The target is an aminoglycoside phosphotransferase domain-containing protein from Nocardia.

Target sequence: MLRSYAGLQHTLCAHAESLRDTGTPHLPPARLIEVYRHFADRAPGLESAIESAAAELARYGRLSVEHNDLYPGHVFRTTAAVFDWGDALITHPFLSVRTFRDPQRSAYFDAWRELTTVTDREIELAERLAPLTTLHSWLTIDTAPGRPGERFAPFVTEMLDLLRANFA

Starting minibinder: MKKDLIKDLIEELKKLMLKNFDEKSQEKIFESFEKVAKASKNKDEVVKYFIEAKKKFLSIKTKKEKKKFLQNLMFNFLFAVYQN

Modelled complex:
Amino acid sequence: MLRSYAGLQHTLCAHAESLRDTGTPHLPPARLIEVYRHFADRAPGLESAIESAAAELARYGRLSVEHNDLYPGHVFRTTAAVFDWGDALITHPFLSVRTFRDPQRSAYFDAWRELTTVTDREIELAERLAPLTTLHSWLTIDTAPGRPGERFAPFVTEMLDLLRANFA
Amino acid sequence: MKKDLIKDLIEELKKLMLKNFDEKSQEKIFESFEKVAKASKNKDEVVKYFIEAKKKFLSIKTKKEKKKFLQNLMFNFLFAVYQN
Repeated sequence: MLRSYAGLQHTLCAHAESLRDTGTPHLPPARLIEVYRHFADRAPGLESAIESAAAELARYGRLSVEHNDLYPGHVFRTTAAVFDWGDALITHPFLSVRTFRDPQRSAYFDAWRELTTVTDREIELAERLAPLTTLHSWLTIDTAPGRPGERFAPFVTEMLDLLRANFA
Repeated sequence: MKKDLIKDLIEELKKLMLKNFDEKSQEKIFESFEKVAKASKNKDEVVKYFIEAKKKFLSIKTKKEKKKFLQNLMFNFLFAVYQN
């Protein structure tokens, strides 16, 4: 599954702008700092490090579709789509890696490395920044200050804890 | 060869999403899906998925839901093409 996902993402690199025009939101790495700034009072002191890491990741110039909620396994059936791409973004393709575990994680990057040059640094930057794409999804749920849903969104807290750990 | 068909599919979907979403354009997008399905390595499974997806699409009543369905379908369909 993740080997096929890597192949799809690599092919779609050439189509990132057209995919944006079909309605997939665009969140390139350079804009990840905007996501952090929304949560900065809840995870202070990370702005300089995040901005630097995001700028460095952006310089790789790699953009493709990112599912942003991918589950492993065989998913195509005659009756229904199994994947919901509703959170998908045009961004750096490695930002989903937060949920990947070995041996599937290794298979994913092996597949990418069969197709193009991928450095350990690019992977590391994406892993450190990955919580920000999940946090971006929560911004689209309209968690404006004072709403009960924001106070009962423990996944936001989990992502902020992970972000603090990644940049500690 | 398959890369050209995928490019054509994405461009047809782009046109459909940016234009009037008329019935002729909707038929063209499904022609593009069919071309990709028939050219795929796992043709039998992808064609089966295409047939079921088209039935579901035709049962959707609103333009908004049809557009959302097509966007989701494009990614799932291409993912199926890349299985194996």

All structures and outcomes here are computed predictions, not measurements.

Leu13→Glu/Tyr82→Met is a predicted wash against the starting design. Glu13, in the binder's first helix, keeps the leucine's contact with target Thr22. In the fourth helix, Met82 still touches target Gly7 and Leu8 but gives up the tyrosine's hydrogen bonds to Ser4 and Thr11, so those bonds appear dispensable. Neither mutation is kept.

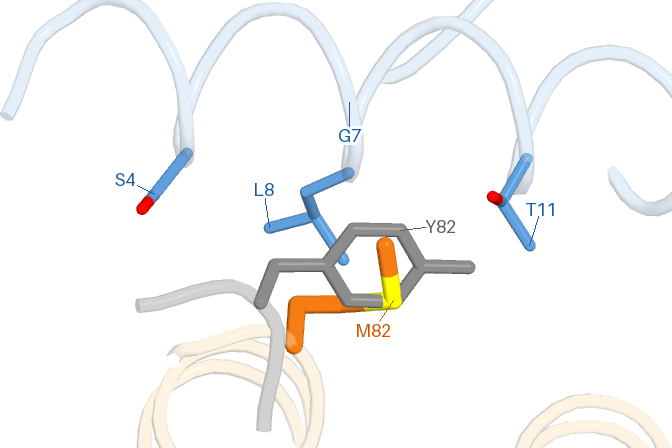
Tyr82→Met beside target Ser4, Gly7, Leu8 and Thr11, with the old side chain gray, the new one orange and target residues blue. The close-ups each come from a single predicted structure, whose polar contacts are dashed; the discussion ignores those that don't recur across predictions.

Ile10→Ala/Phe79→Val is predicted to be very detrimental to binding. Ile10 lies against target His15, Ser18 and Leu19, and alanine reaches only Ser18. Val79 touches target Phe76 and Trp85 but loses the ring's contacts with Met1, Ser4, Tyr5, Leu8 and Phe83. Both mutations remove hydrophobic surface from the interface, and either could be responsible.

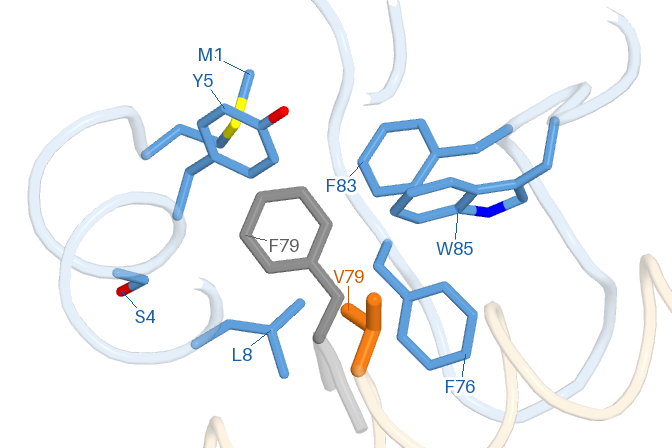
Phe79→Val with target Met1, Ser4, Tyr5, Leu8, Phe76, Phe83 and Trp85.

Leu13→Ile/Lys48→Pro/Leu78→Tyr comes out far looser than the starting design in the prediction. Ile13 still meets target Thr22, and Tyr78 adds target Leu12 to its Leu8 contact, but hydrogen bonds to target Ser18 and Phe83 disappear elsewhere. Binder position 48 has no steady target contact, yet it sits in the third helix, which proline could disrupt. The bulkier Tyr78 is another suspect.

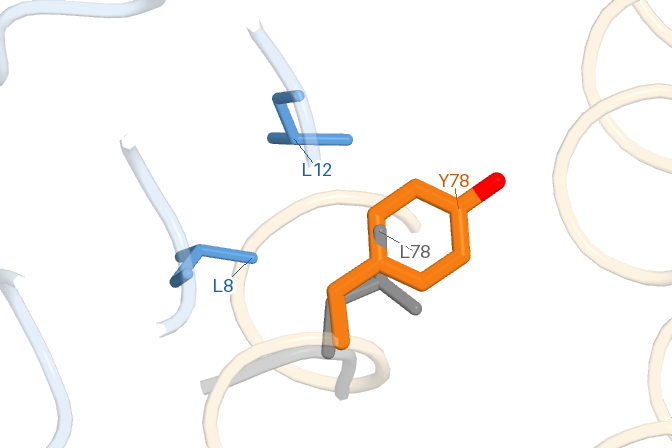
Leu78→Tyr next to target Leu8 and Leu12.

With Glu45→Lys/Tyr82→Glu, the modelled complex is tighter, and this mutant becomes the best design so far. Position 45, in the binder's third helix, makes no lasting target contact either way. Glu82 stays against target Ser4, Gly7 and Leu8 without the tyrosine's hydrogen bonds. A flexible acid may suit this spot near the start of a target helix, but the contacts don't explain the gain, and Lys45 may contribute.

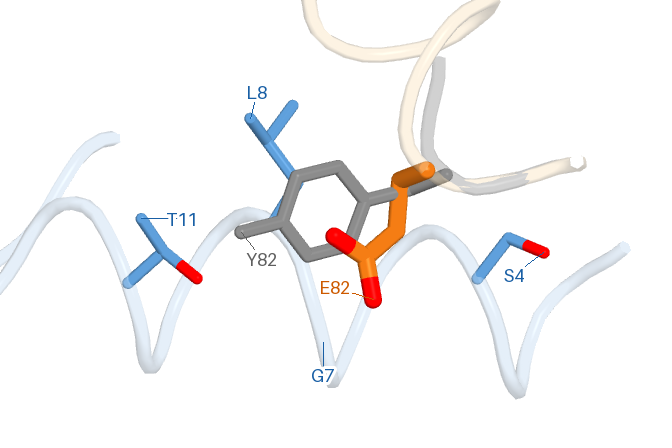
Tyr82→Glu with target Ser4, Gly7, Leu8 and Thr11.

Ile6→Ala/Leu13→Trp/Glu82→Pro sharply reduces predicted engagement relative to the best design so far. Ala6 loses a faint contact with target Thr11, and Pro82 loses its hold on target Ser4, Gly7 and Leu8. Trp13 reaches beyond target Thr22 to Ser18 and Leu19, but the binder shifts, and its first helix loses contacts with target His15, Ser18 and Asp21. The large indole may force that movement, or proline may distort the end of the fourth helix.

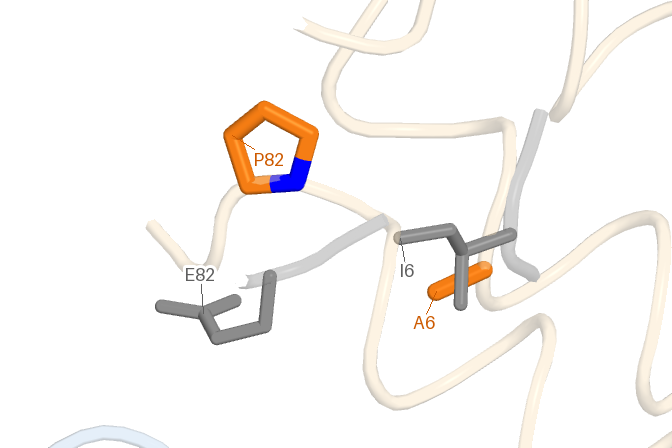
Glu82→Pro and Ile6→Ala, with the old binder laid onto the new pose and no target residue close enough to draw.

Phe79→Gly/Glu82→Leu is a predicted impairment. Gly79 only grazes target Leu8, leaving the rest of the phenylalanine's patch uncovered, while Leu82 trades target Ser4 and Gly7 for Thr11 and keeps Leu8. Glycine removes packing and favors helices poorly, which makes it the likelier cause, though the two mutations aren't separated.

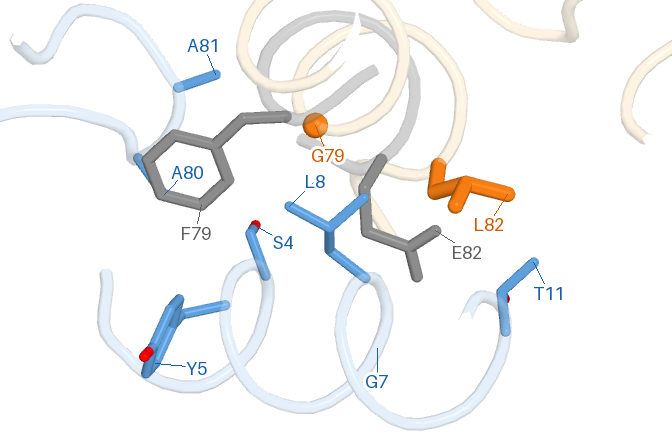
Phe79→Gly and Glu82→Leu near target Ser4, Tyr5, Gly7, Leu8 and Thr11.

Asn72→Tyr/Phe79→Val is expected to be strongly detrimental. Binder Asn72 hydrogen-bonds to the backbone of target Phe83 and Trp85, a good use of a small amide against a loop. Tyrosine rests on Trp85 and Gly86 without those bonds. Val79 again loses the target's N-terminal residues, touching just Phe83 and Trp85. Both valine mutants fare badly, although each carries a second mutation.

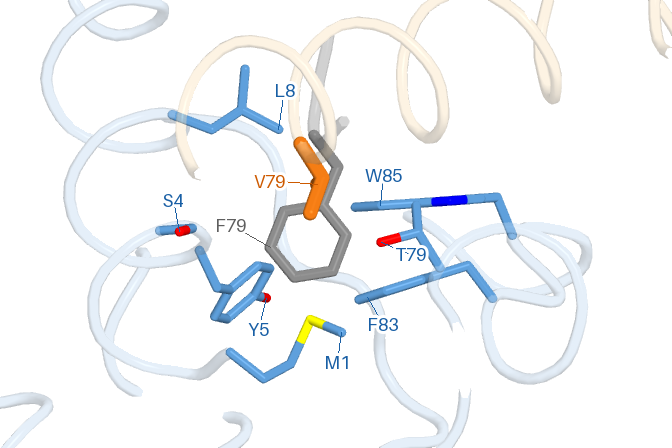
Phe79→Val among target Met1, Ser4, Tyr5, Leu8, Phe83 and Trp85.

Asn76→Glu/Glu82→Asp is computed to be indistinguishable from the best design so far, which stands. Glu76 touches target Val82 in place of the asparagine's hydrogen bonds to target Phe83 and Trp85, and binder Asn72 also loses its bond to Phe83. The shorter Asp82 gains hydrogen bonds to target Thr11 and the Leu8 backbone. Gains and losses may cancel, or these bonds may matter little.

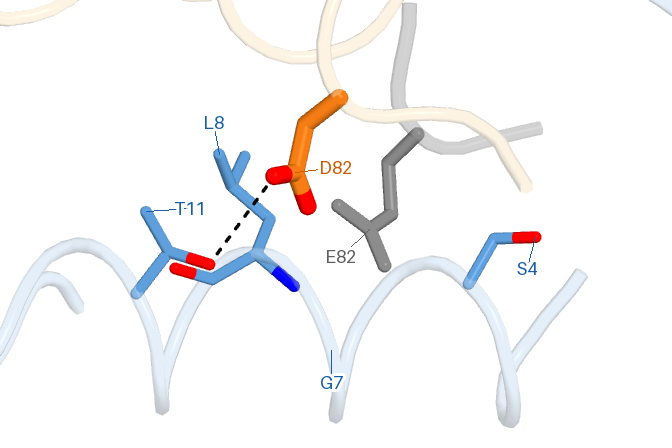
Glu82→Asp with target Ser4, Gly7, Leu8 and Thr11.

When Phe75→Ala/Glu82→Arg is introduced, the predicted complex is far weaker. The binder can no longer be placed reliably, so there are no new contacts to read. Binder Phe75 normally bridges target Leu12, Leu19, Thr24, Val65 and Trp85, and alanine is much too small to fill that mostly hydrophobic site. Losing this anchor is a plausible cause, though the charge reversal at binder position 82 could add to it.

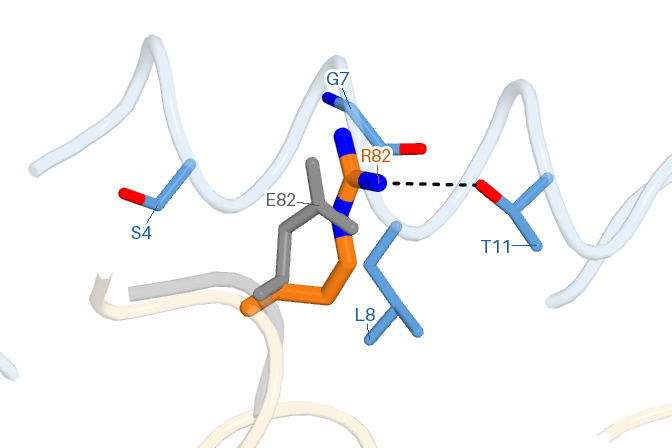
Glu82→Arg with target Ser4, Gly7, Leu8 and Thr11.

Phe75→Tyr/Phe79→Leu improves predicted engagement, and both mutations are carried forward. Tyr75 keeps the ring against target Leu12, Leu19, Val65 and Trp85, and its hydroxyl adds a hydrogen bond to Thr24, a polar partner beside the hydrophobic site. Leu79 covers less than phenylalanine here but, unlike valine, still reaches target Met1, Ser4 and Leu8. The new bond is an appealing explanation, though leucine may also fit better.

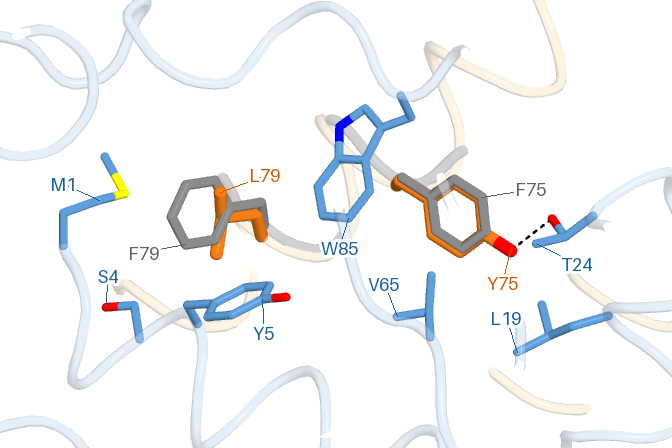
Phe75→Tyr and Phe79→Leu with target Met1, Ser4, Tyr5, Leu19, Thr24, Val65 and Trp85.

Tyr75→Phe/Leu79→Arg is a predicted step down from the best design so far. Restoring Phe75 keeps the hydrophobic contacts but removes the bond to target Thr24, which binder Gln71 loses too. Arg79 hydrogen-bonds to target Ser4 and the Ala81 backbone and lies along Tyr5, Leu8 and Phe83. The added bonds may not repay the cost of putting a charge in a largely nonpolar patch.

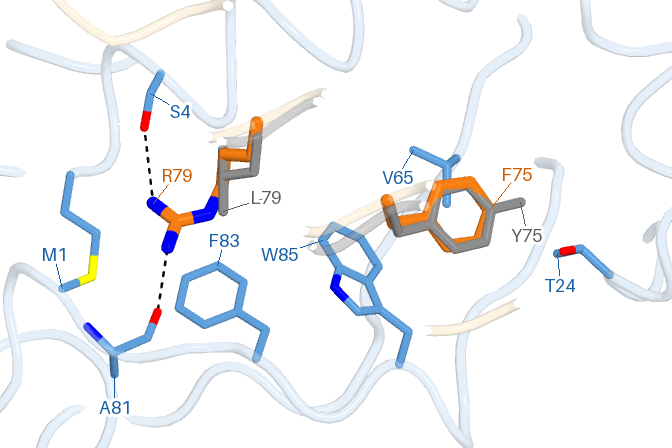
Leu79→Arg and Tyr75→Phe with target Met1, Ser4, Thr24, Val65, Ala81, Phe83 and Trp85.

Leu13→Asn/Leu18→Asn is expected to be neutral for binding and is not kept. Asn13 still touches target Thr22, and Asn18 turns a glancing contact with target Asp21 into a hydrogen bond to its backbone. Together with the earlier Glu13 mutant, this suggests that binder position 13 needn't be hydrophobic.

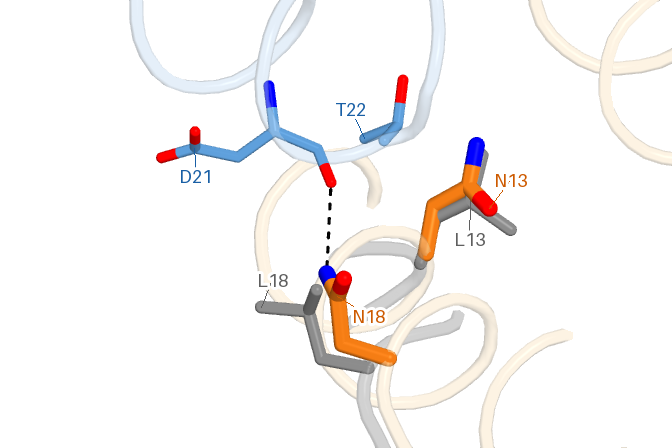
Leu13→Asn and Leu18→Asn beside target Asp21 and Thr22.

Lys24→Glu/Phe33→Leu/Glu65→Asp is predicted to bind about as tightly as the best design so far, which stays in place. Binder positions 24 and 33 are in the second helix and 65 is in the fourth. None holds a contact with the target before or after, which fits the lack of change.

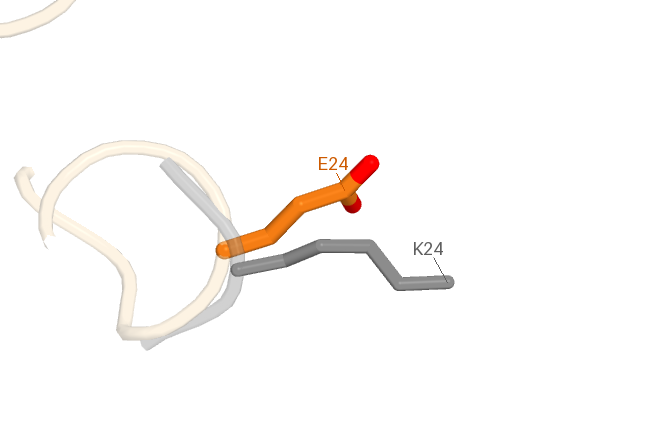
Lys24→Glu, with no target residue near enough to be drawn.

With Glu11→Asp/Lys14→Glu, the modelled complex is no different overall, and neither mutation is retained. Asp11 loses the glutamate's hydrogen bond to target Ser18, while Glu14 picks one up. Glu14 also replaces the lysine's salt bridge to target Asp21 with a close approach of like charges. That this is tolerated suggests the salt bridge contributes little, perhaps because water screens it.

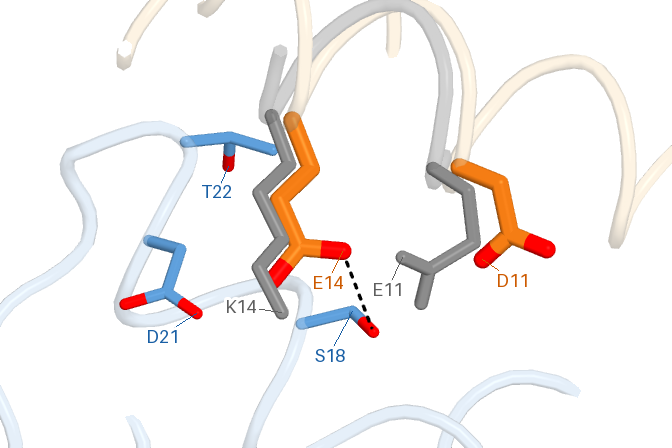
Lys14→Glu and Glu11→Asp facing target Ser18, Asp21 and Thr22.

Asn72→Ser/Tyr75→Leu/Leu79→Ala greatly reduces predicted engagement. Ser72 only brushes target Trp85 and Gly86, without the backbone hydrogen bonds. Leu75 keeps target Val65 and Trp85 but loses Leu12, Leu19 and Thr24, and Ala79 scarcely reaches target Leu8 and Trp85. Neighboring turns of the binder's fourth helix all lose bulk at once, so the blame can't be divided.

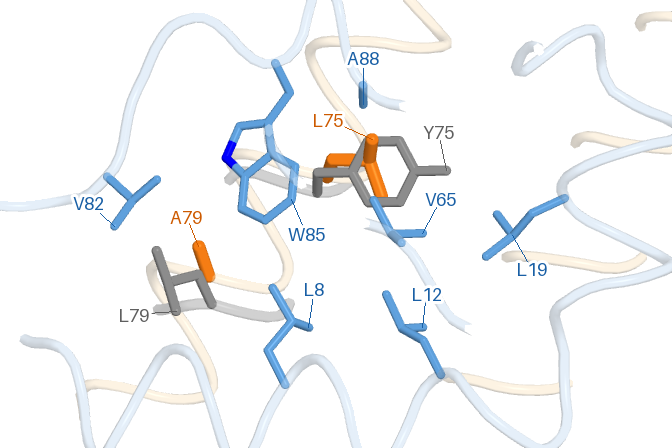
Tyr75→Leu and Leu79→Ala with target Leu8, Leu12, Leu19, Val65, Val82 and Trp85.

Leu18→Tyr/Glu82→Tyr is a predicted impairment, despite making more contacts. Tyr18 settles against target Asp21 and Thr22, and Tyr82 recovers its original hydrogen bonds to target Ser4 and Thr11. Binder Gln83, meanwhile, loses touch with target Ser4. The result agrees with the earlier gain when glutamate replaced tyrosine at binder position 82, though both comparisons involve another mutation.

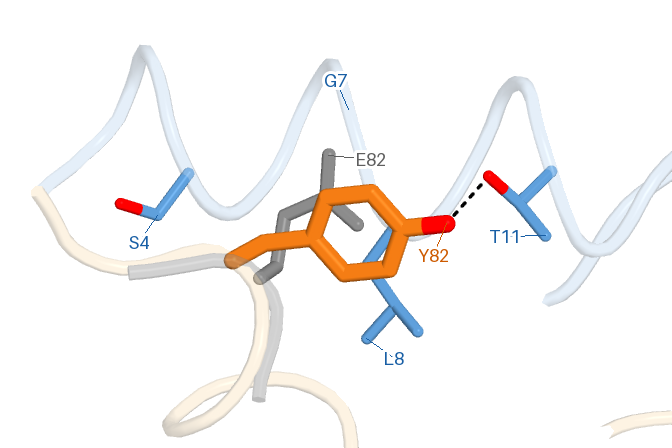
Glu82→Tyr with target Ser4, Gly7, Leu8 and Thr11.

Lys28→Asn/Val46→Gln/Gln83→Glu is predicted to benefit binding, and all three mutations join the best design so far. Binder positions 28 and 46, in the second and third helices, have no steady target contact, and Glu83 touches target Ser4 just as glutamine does. The contacts therefore don't account for the gain. Another acid near the target's N-terminus might help, as might an indirect effect on the binder's fold.

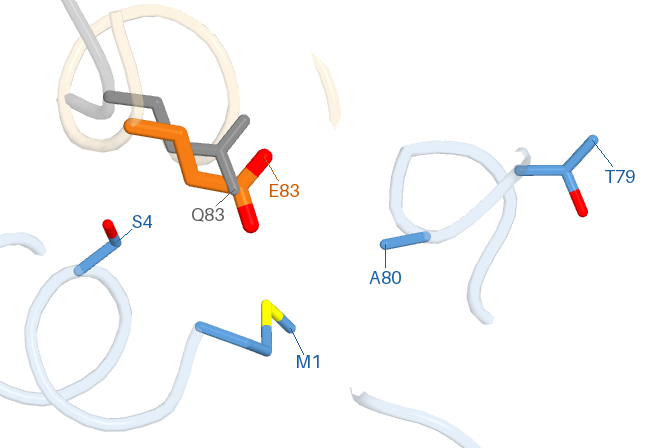
Gln83→Glu near target Met1, Ser4, Thr79 and Ala80.

Tyr75→Leu/Leu79→His is computed to be far looser than the best design so far. Leu75 again holds only target Val65 and Trp85, apparently too small to span the site. His79 hydrogen-bonds to target Ser4 and the Tyr5 backbone and stays against Leu8 and Phe83, but loses Met1. As with arginine, new polar bonds at binder position 79 don't rescue the mutant. This time binder Asn72 is intact, which points to positions 75 and 79.

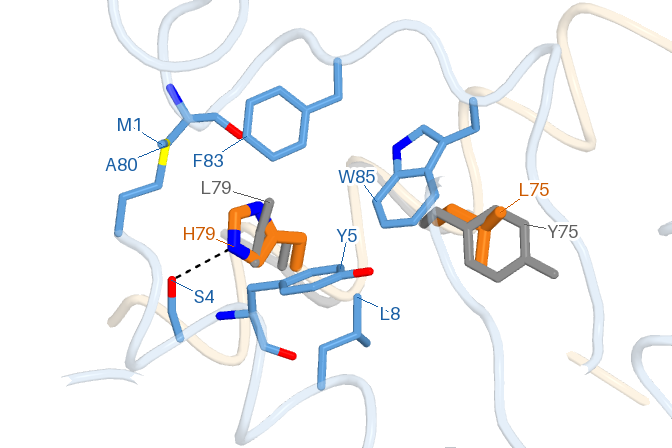
Leu79→His and Tyr75→Leu with target Met1, Ser4, Tyr5, Leu8, Phe83 and Trp85.

The best design overall carries Lys28→Asn/Glu45→Lys/Val46→Gln/Phe75→Tyr/Phe79→Leu/Tyr82→Glu/Gln83→Glu. It is predicted to bind far better than the starting design, with a confidently modelled interface.

Final sequence: MKKDLIKDLIEELKKLMLKNFDEKSQENIFESFEKVAKASKNKDKQVKYFIEAKKKFLSIKTKKEKKKFLQNLMYNFLLAVEEN

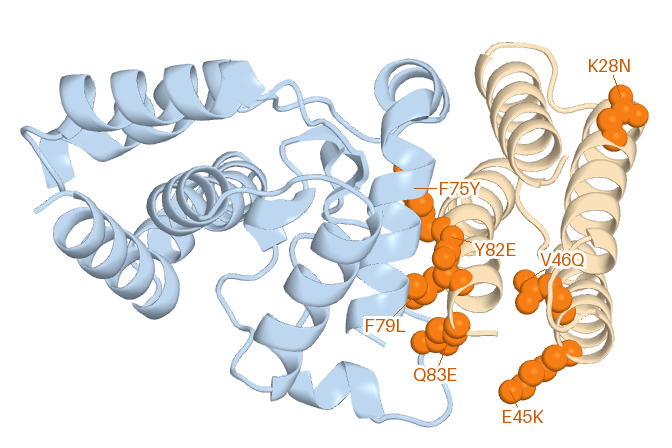
The whole final complex, with the target pale blue, the binder pale orange and side chains that differ from the start as orange spheres.

Since mutations always come in groups, the preferences at single positions are inferences. The predictions favor a binder anchored by its fourth helix, with an aromatic ring at position 75 spanning target Leu12, Leu19, Val65 and Trp85, preferably a tyrosine that also bonds to Thr24. Binder position 79 does best with leucine or phenylalanine against target Met1, Ser4, Tyr5, Leu8 and Phe83. Every mutant with a smaller residue than phenylalanine at 75, or a small or polar one at 79, fares worse.

Around that core, the predictions support keeping binder Asn72 against the target's Trp85 backbone, Leu78 against target Leu8, and Ile10 against target His15, Ser18 and Leu19. They lean toward acidic residues at binder positions 82 and 83, near target Ser4. The first helix's contacts with target Asp21 and Thr22 are more forgiving, accepting polar residues at binder positions 13 and 18 and a charge reversal at 14. They argue against prolines in the helices, added bulk at binder positions 13 and 78, and giving up core hydrophobic packing for extra hydrogen bonds.